Client: What is the starting design, and how does it sit? The target is a bacterial polymerase beta nucleotidyltransferase domain-containing protein, or possibly one domain of it.

Target sequence: MISPDIRKTIMECAREFDVKAVWIFGSSLEDDSVAHDIDLAVEGISPELFFKFYARLFMALPKPVDLVDLSQDLPIASIIRAKGVSIYER

Starting nanobody: QVQLQESGGGLVQAGGSLRLSCAASGRTFTLNFMGWFRQAPGKEREFVAAVTVRYGVKYYADSVKGRFTISRDNAKNTVFLQMNSLKPEDTAVYYCAGLFRLKDFGYYYNRLYWGKGTQVTVSS

A model of the two together, with the target as the first chain:
């Protein structure tokens, strides 16, 4: 699972952008010491703000971020909802 | 430094097509996101299309869905924007941007880089 400092930074960014929810998934659900990327999904963000949110997280976090927008109709969305862990809800 | 080089812009009549390219080069990097943005005179820079690298998810602004297609050549760190059914409203400077992870002497850091832009002009 991701470190407390990383989690805090994600939650602060999520609050600033007033997103509905953020999940972690994929390798980020495992030991943080072996995960190369932070795998995140977001819900409740407009397309105009998605890049700004992604860039803010990317620049603020110590590992590369892979961000997926769950409001898009994507095949991976069902997997993330089933296997991911919510770390922020408004 | 990482450099982003756009190409493929120009003048085209309404209803026509253009294909933009953006190549990332320079020092060693890992790429997480590449995308296209545009700015018309007197307007803010707006999102057009993007692809995330790890999961290959493609995103489009509503104003371009169905007309523009983003694609990526993994081997060359190059992103393309196929623009069909062009309208005068698509006239803008188109910028490429990417989210990169870099390494300097054992220290990793994340950066956002922008290209210099390429002009697209759609005449009526």
């Amino acid at each position: 699972m991701i470190s407390p400092d990383i989690r805090k930074t994600i939650m602060e960014c999520a609050r600033e952008f007033d997103v509905k929810a953020v999940w972690i998934f994929g390798s980020s659900l495992e030991d943080d010491s072996v995960a190369h990327d932070i795998d995140l999904a977001v819900e409740g963000i407009s397309p105009e703000l998605f890049f700004k949110f992604y860039a803010r997280l990317f620049m603020a976090l110590p590992k590369p971020v892979d961000l997926v927008d769950l409001s898009q109709d994507l095949p991976i969305a069902s997997i993330i909802r089933a296997k991911g862990v919510s770390i922020y809800e408004r | 430094q990482v450099q982003l080089q756009e190409s493929g812009g120009g003048l085209v009549q309404a209803g026509g097509s253009l294909r933009l390219s953006c190549a990332a080069s320079g020092r060693t990097f890992t790429l997480n996101f590449m995308g296209w943005f545009r700015q018309a005179p007197g307007k803010e820079r707006e999102f057009v299309a993007a692809v995330t690298v790890r999961y290959g998810v493609k995103y489009y602004a509503d104003s371009v869905k169905g007309r523009f297609t983003i694609s990526r050549d993994n081997a060359k760190n190059t992103v393309f924007l196929q623009m069909n059914s062009l309208k005068p409203e698509d006239t803008a400077v188109y910028y490429c941007a990417g989210l990169f992870r870099l390494k300097d002497f054992g220290y990793y850091y994340n950066r956002l880089y922008w290209g210099k832009g390429t002009q697209v002009t759609v005449s009526s």

Consultant: All structures and outcomes here are model predictions, not laboratory measurements. Numbering is sequential along each chain, not by an antibody scheme.

The binder's F33, F37, L99, L112 and W114 cover a helical face bearing target F51, Y54, A55 and F58. Binder N32 and N110 hydrogen-bond to nearby target backbone, while CDR2 reaches target D37, D39, D66 and D69.

Client: What does N110L do in CDR3?

Consultant: It brings a large predicted loss. N110 lies against target F58 and hydrogen-bonds to the backbone of F58, L61 and K63. Leucine's side chain cannot form those bonds, which may be why no reliable pose emerges.

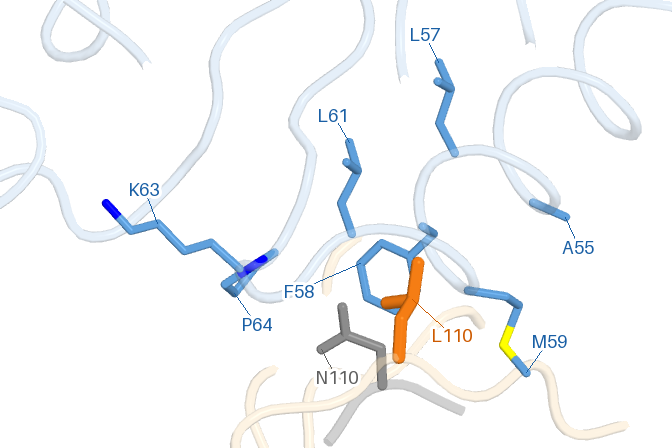
N110L overlaid on the earlier pose near target F58, L61 and K63, with the old side chain gray, the new orange and the target blue. These views use one predicted model apiece and draw its polar contacts as dashes; the text goes by what most predictions agree on, which may be fewer bonds.

Client: And N110R?

Consultant: This mutant also underperforms badly in silico, with no dependable pose. Arginine can donate hydrogen bonds, so the site probably needs asparagine's short reach as well as its polarity.

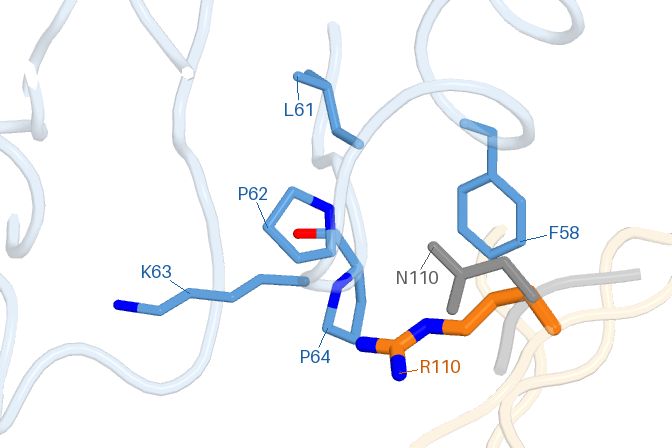
N110R overlaid on the earlier pose near target F58, L61 and K63.

Client: What about R111F, next door?

Consultant: It is predicted to be neutral, so the starting design stays. Either side chain only grazes target F58 and M59.

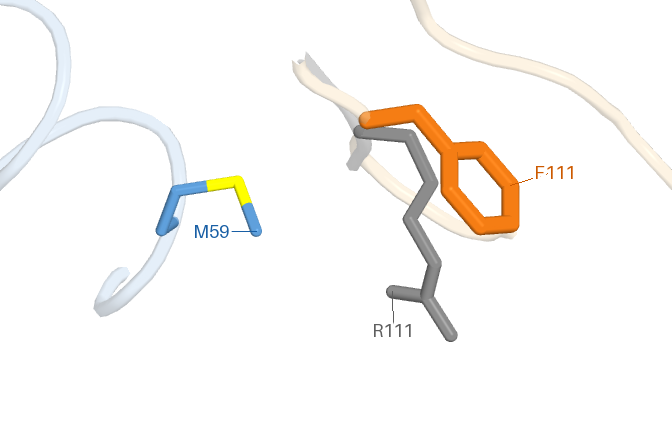
R111F beside target M59.

Client: How does R101Y fare in CDR3?

Consultant: It yields a predicted gain and becomes the running best. Tyrosine gives up arginine's hydrogen bond to the backbone of target P62 but still rests on P64. Aromatic rings often pair well with proline, though these contacts alone do not explain the gain.

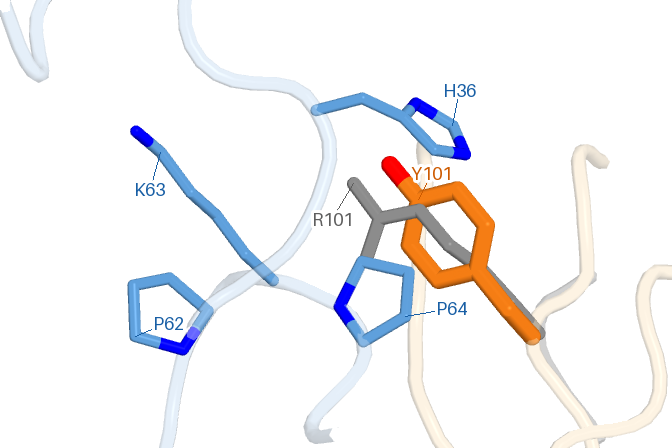
R101Y near target P62 and P64.

Client: What happens with N32I in CDR1?

Consultant: It is predicted to diminish binding sharply. Isoleucine keeps target F58 and adds Y54, but loses the hydrogen bonds to D66 and the V65 backbone. Binder Y55 and N110 also lose bonds, to target D39 and L61 respectively, suggesting that the branched side chain unsettles its surroundings.

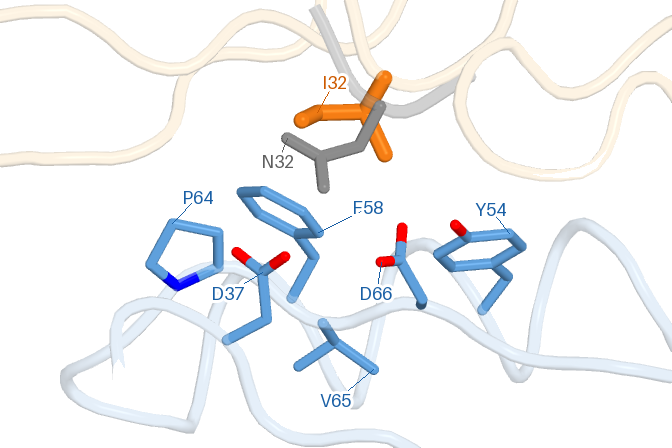
N32I among target Y54, F58, V65 and D66.

Client: And L99S in CDR3?

Consultant: The result is a large predicted loss, without a trustworthy pose. Leucine nestles among target Y54, A55 and F58, and small, polar serine would presumably leave that hydrophobic patch unfilled.

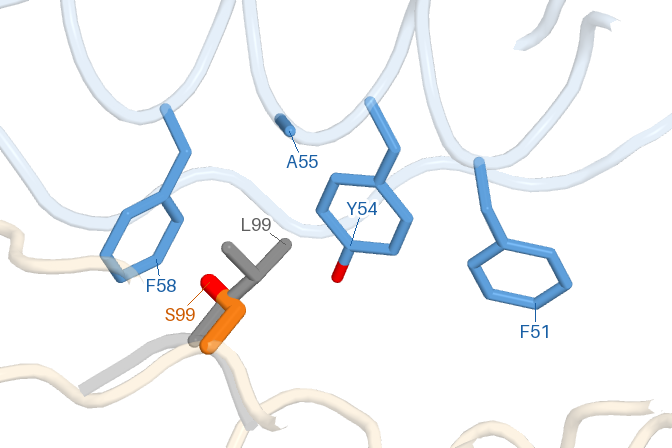
L99S facing target Y54, A55 and F58.

Client: What does F33L do in CDR1?

Consultant: It outperforms the running best in silico and replaces it. Leucine keeps target F51 and Y54, while binder F47 now reaches target E48 and F51, and binder T52 reaches F50. Dropping the ring may let these surfaces settle together. That apparently outweighs losing binder N32's hydrogen bond to target D66, R54's salt bridge to D37 and Y55's contact with F25.

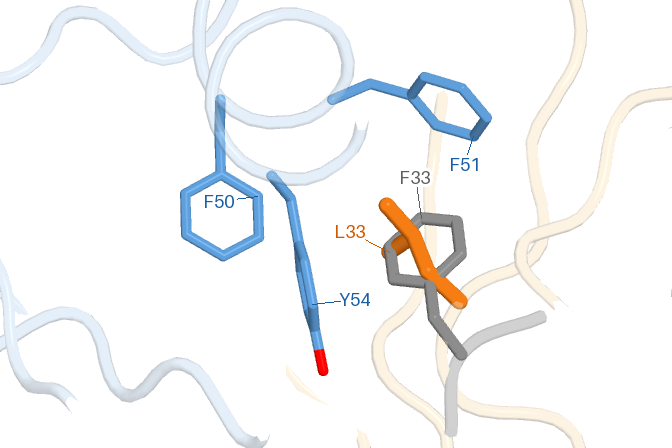
F33L beside target F50, F51 and Y54.

Client: How about Y59H in CDR2?

Consultant: The prediction is essentially unchanged, so tyrosine stays. It now lies against target P47, F50 and D69, hydrogen-bonding to D69. Histidine loses P47 but keeps F50 and the hydrogen bond, which seems sufficient.

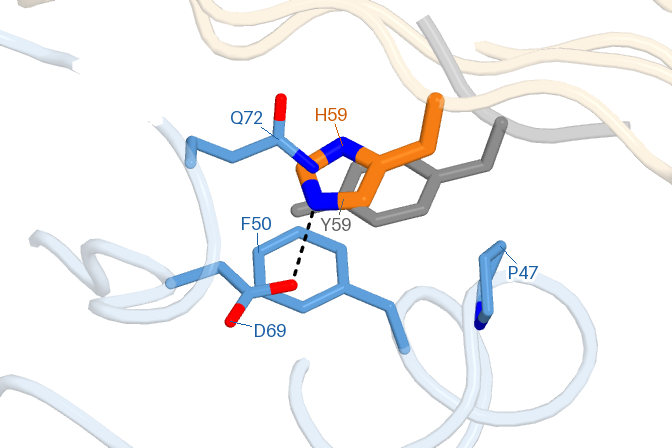
Y59H near target P47, F50 and D69.

Client: What if Y101R restores the arginine?

Consultant: That is predicted to be neutral, and Y101 stays. Arginine keeps target P64 and forms a salt bridge with D37, while binder Y108 also reaches P64. These additions may compensate for the ring, so tyrosine's earlier advantage appears to depend on context.

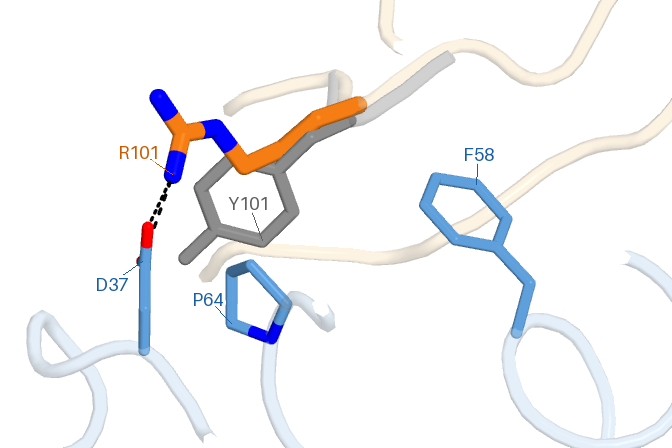
Y101R near target D37 and P64.

Client: And L33M?

Consultant: There is no clear predicted gain or loss, so leucine remains. Methionine keeps target F51 and Y54 and adds F50, while binder L99 picks up F51. Either non-aromatic hydrophobe seems to fit.

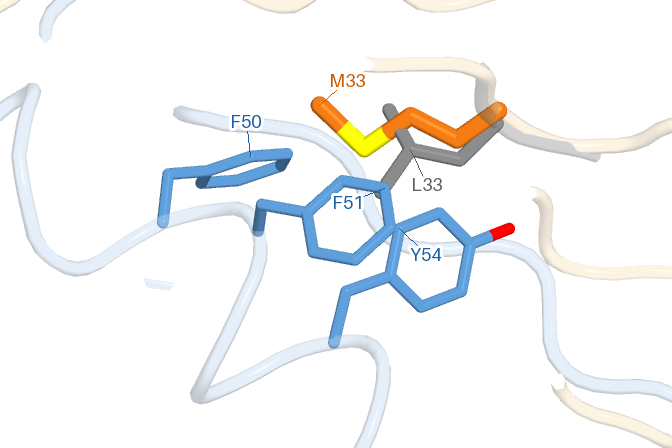
L33M beside target F50, F51 and Y54.

Client: What does Y59W give?

Consultant: It is predicted to be strongly deleterious. Tryptophan retains tyrosine's partners and the hydrogen bond to target D69, and even adds Q72, so the contacts do not explain the loss. Since histidine is tolerated, the double ring may simply be too bulky.

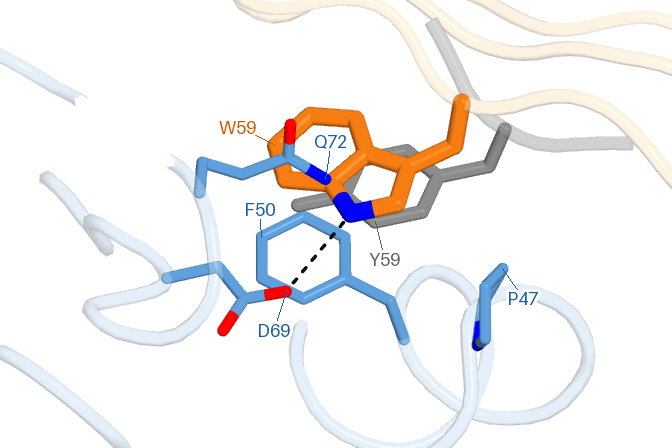
Y59W among target P47, F50, D69 and Q72.

Client: What about R54H in CDR2?

Consultant: It performs about equally in silico and is not adopted. A hydrogen bond to target D66 replaces the salt bridge, suggesting that a polar partner can serve without a full positive charge.

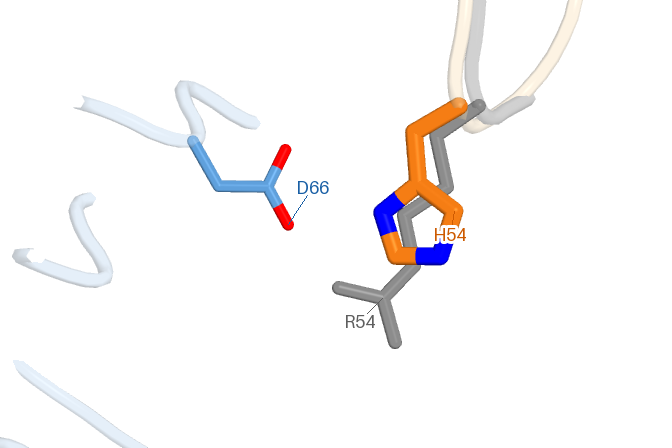
R54H beside target D66.

Client: And A97H, at the base of CDR3?

Consultant: It underperforms in silico. Both residues touch target F51, but with histidine, binder L112 shifts from target F51 to A55, while binder L99 gains F51. The larger side chain probably disturbs the packing around that ring.

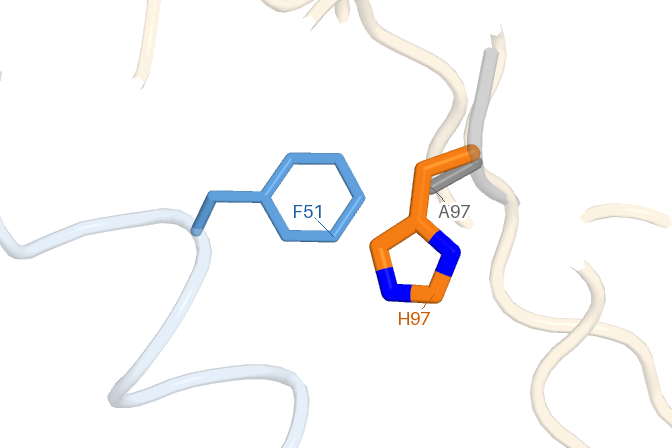
A97H against target F51.

Client: How does L99P fare?

Consultant: The predicted loss is large. Proline keeps target A55 and F58 but loses Y54, and binder A97 comes away from target F51. Like serine, it probably lacks leucine's reach, and it also constrains the backbone.

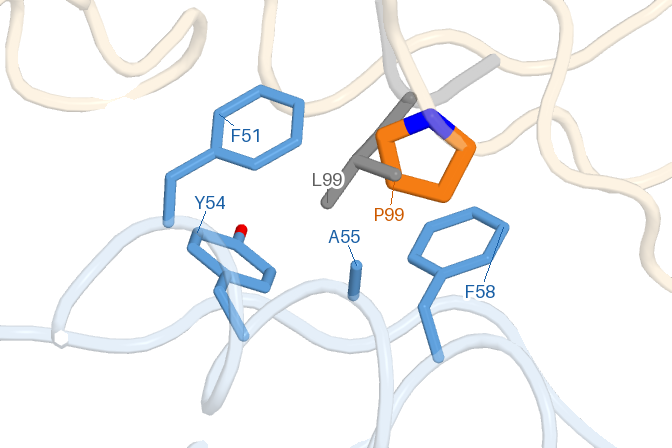
L99P facing target F51, Y54, A55 and F58.

Client: What about G35I in CDR1?

Consultant: It is predicted to diminish binding greatly. Glycine only brushes target F51, whereas isoleucine presses against it. Binder R54 and Y55 regain target D37 and F25, but binder F47, T52 and Y55 lose target E48, F50 and V68 respectively. The added bulk may wedge the surfaces apart.

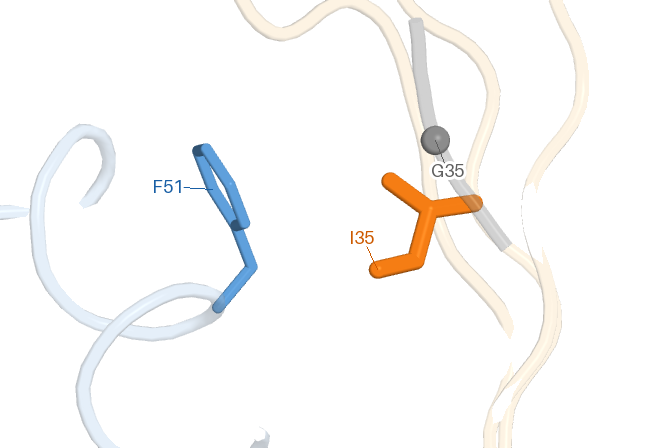
G35I beside target F51.

Client: And G35R?

Consultant: It too is predicted to be strongly deleterious. Arginine contacts target F51, but binder F37 loses that ring, and binder F47 and T52 again lose E48 and F50. Extra CDR2 contacts do not compensate. Both substitutions suggest that glycine leaves room that target F51 needs.

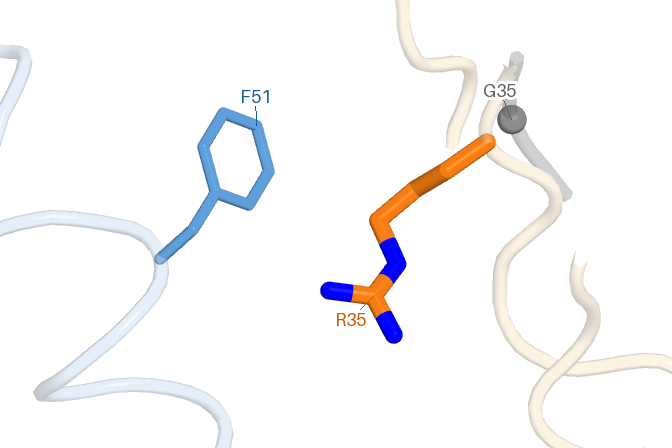
G35R near target F51, with the old binder overlaid on the new pose.

Client: What does N32F do?

Consultant: It is predicted to boost binding and becomes the running best. Phenylalanine sacrifices the hydrogen bond to the target V65 backbone but spreads across F58, P64, V65 and D66. A flat ring may fit where branched isoleucine does not. The backgrounds differ, however: here asparagine has already lost its bond to target D66.

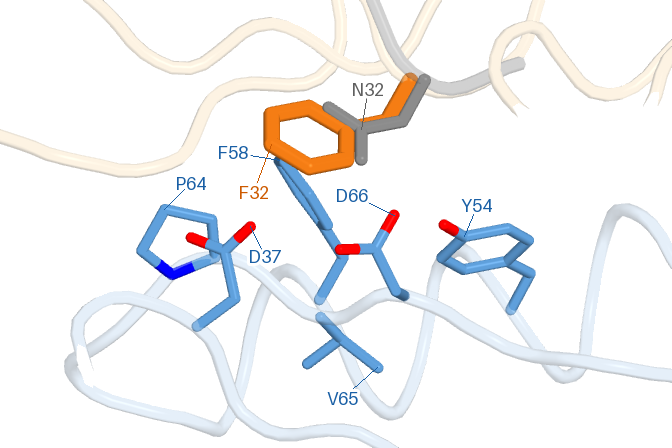
N32F among target F58, P64, V65 and D66.

Client: What about R111E?

Consultant: Reversing the charge is predicted to be neutral, so arginine stays. Glutamate likewise only skims target F58 and M59, consistent with a peripheral position.

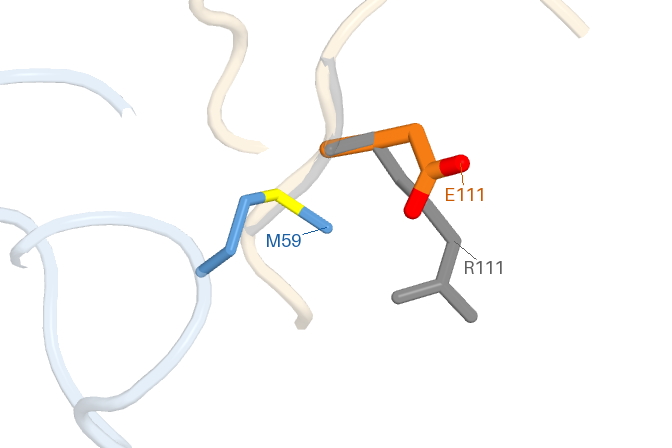
R111E beside target M59.

Client: And Y109T in CDR3?

Consultant: It makes little difference in silico and is not kept. Neither residue maintains contact with the target.

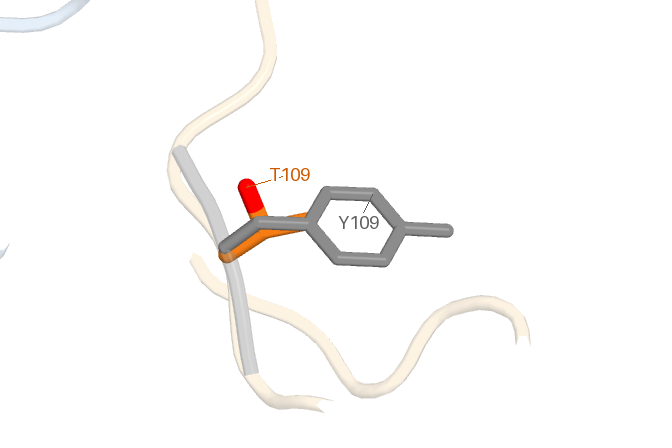
Y109T, with no target residue close enough to be drawn.

Client: Which design comes out best overall?

Consultant: The one carrying R101Y, F33L and N32F. It far outperforms the start in silico and has a confidently predicted interface.

Final sequence: QVQLQESGGGLVQAGGSLRLSCAASGRTFTLFLMGWFRQAPGKEREFVAAVTVRYGVKYYADSVKGRFTISRDNAKNTVFLQMNSLKPEDTAVYYCAGLFYLKDFGYYYNRLYWGKGTQVTVSS

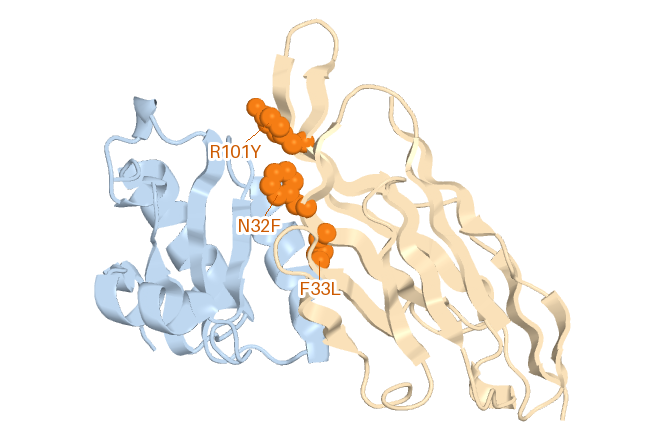
The final complex, with the target pale blue, the binder pale orange and the changed side chains as orange spheres.

Client: So what does this target want from a binder?

Consultant: The predictions favor closely fitted hydrophobic cover for target F51, Y54 and F58: leucine at binder 99, leucine or methionine at 33, and phenylalanine at 32, supported by F37, F47 and L112. They favor asparagine at binder 110 for bonding to the target backbone.

Around this core, they accept arginine or histidine at binder 54 facing target D66, tyrosine or histidine at 59 facing D69, and tyrosine or, depending on context, arginine at 101 against P64. Binder 109 and 111 appear permissive.

They disfavor crowding target F51 by enlarging binder G35 or A97, shortening L99, replacing N110, or placing isoleucine at 32 or tryptophan at 59. Extra contacts alone do not ensure a predicted gain, especially when they displace neighboring ones.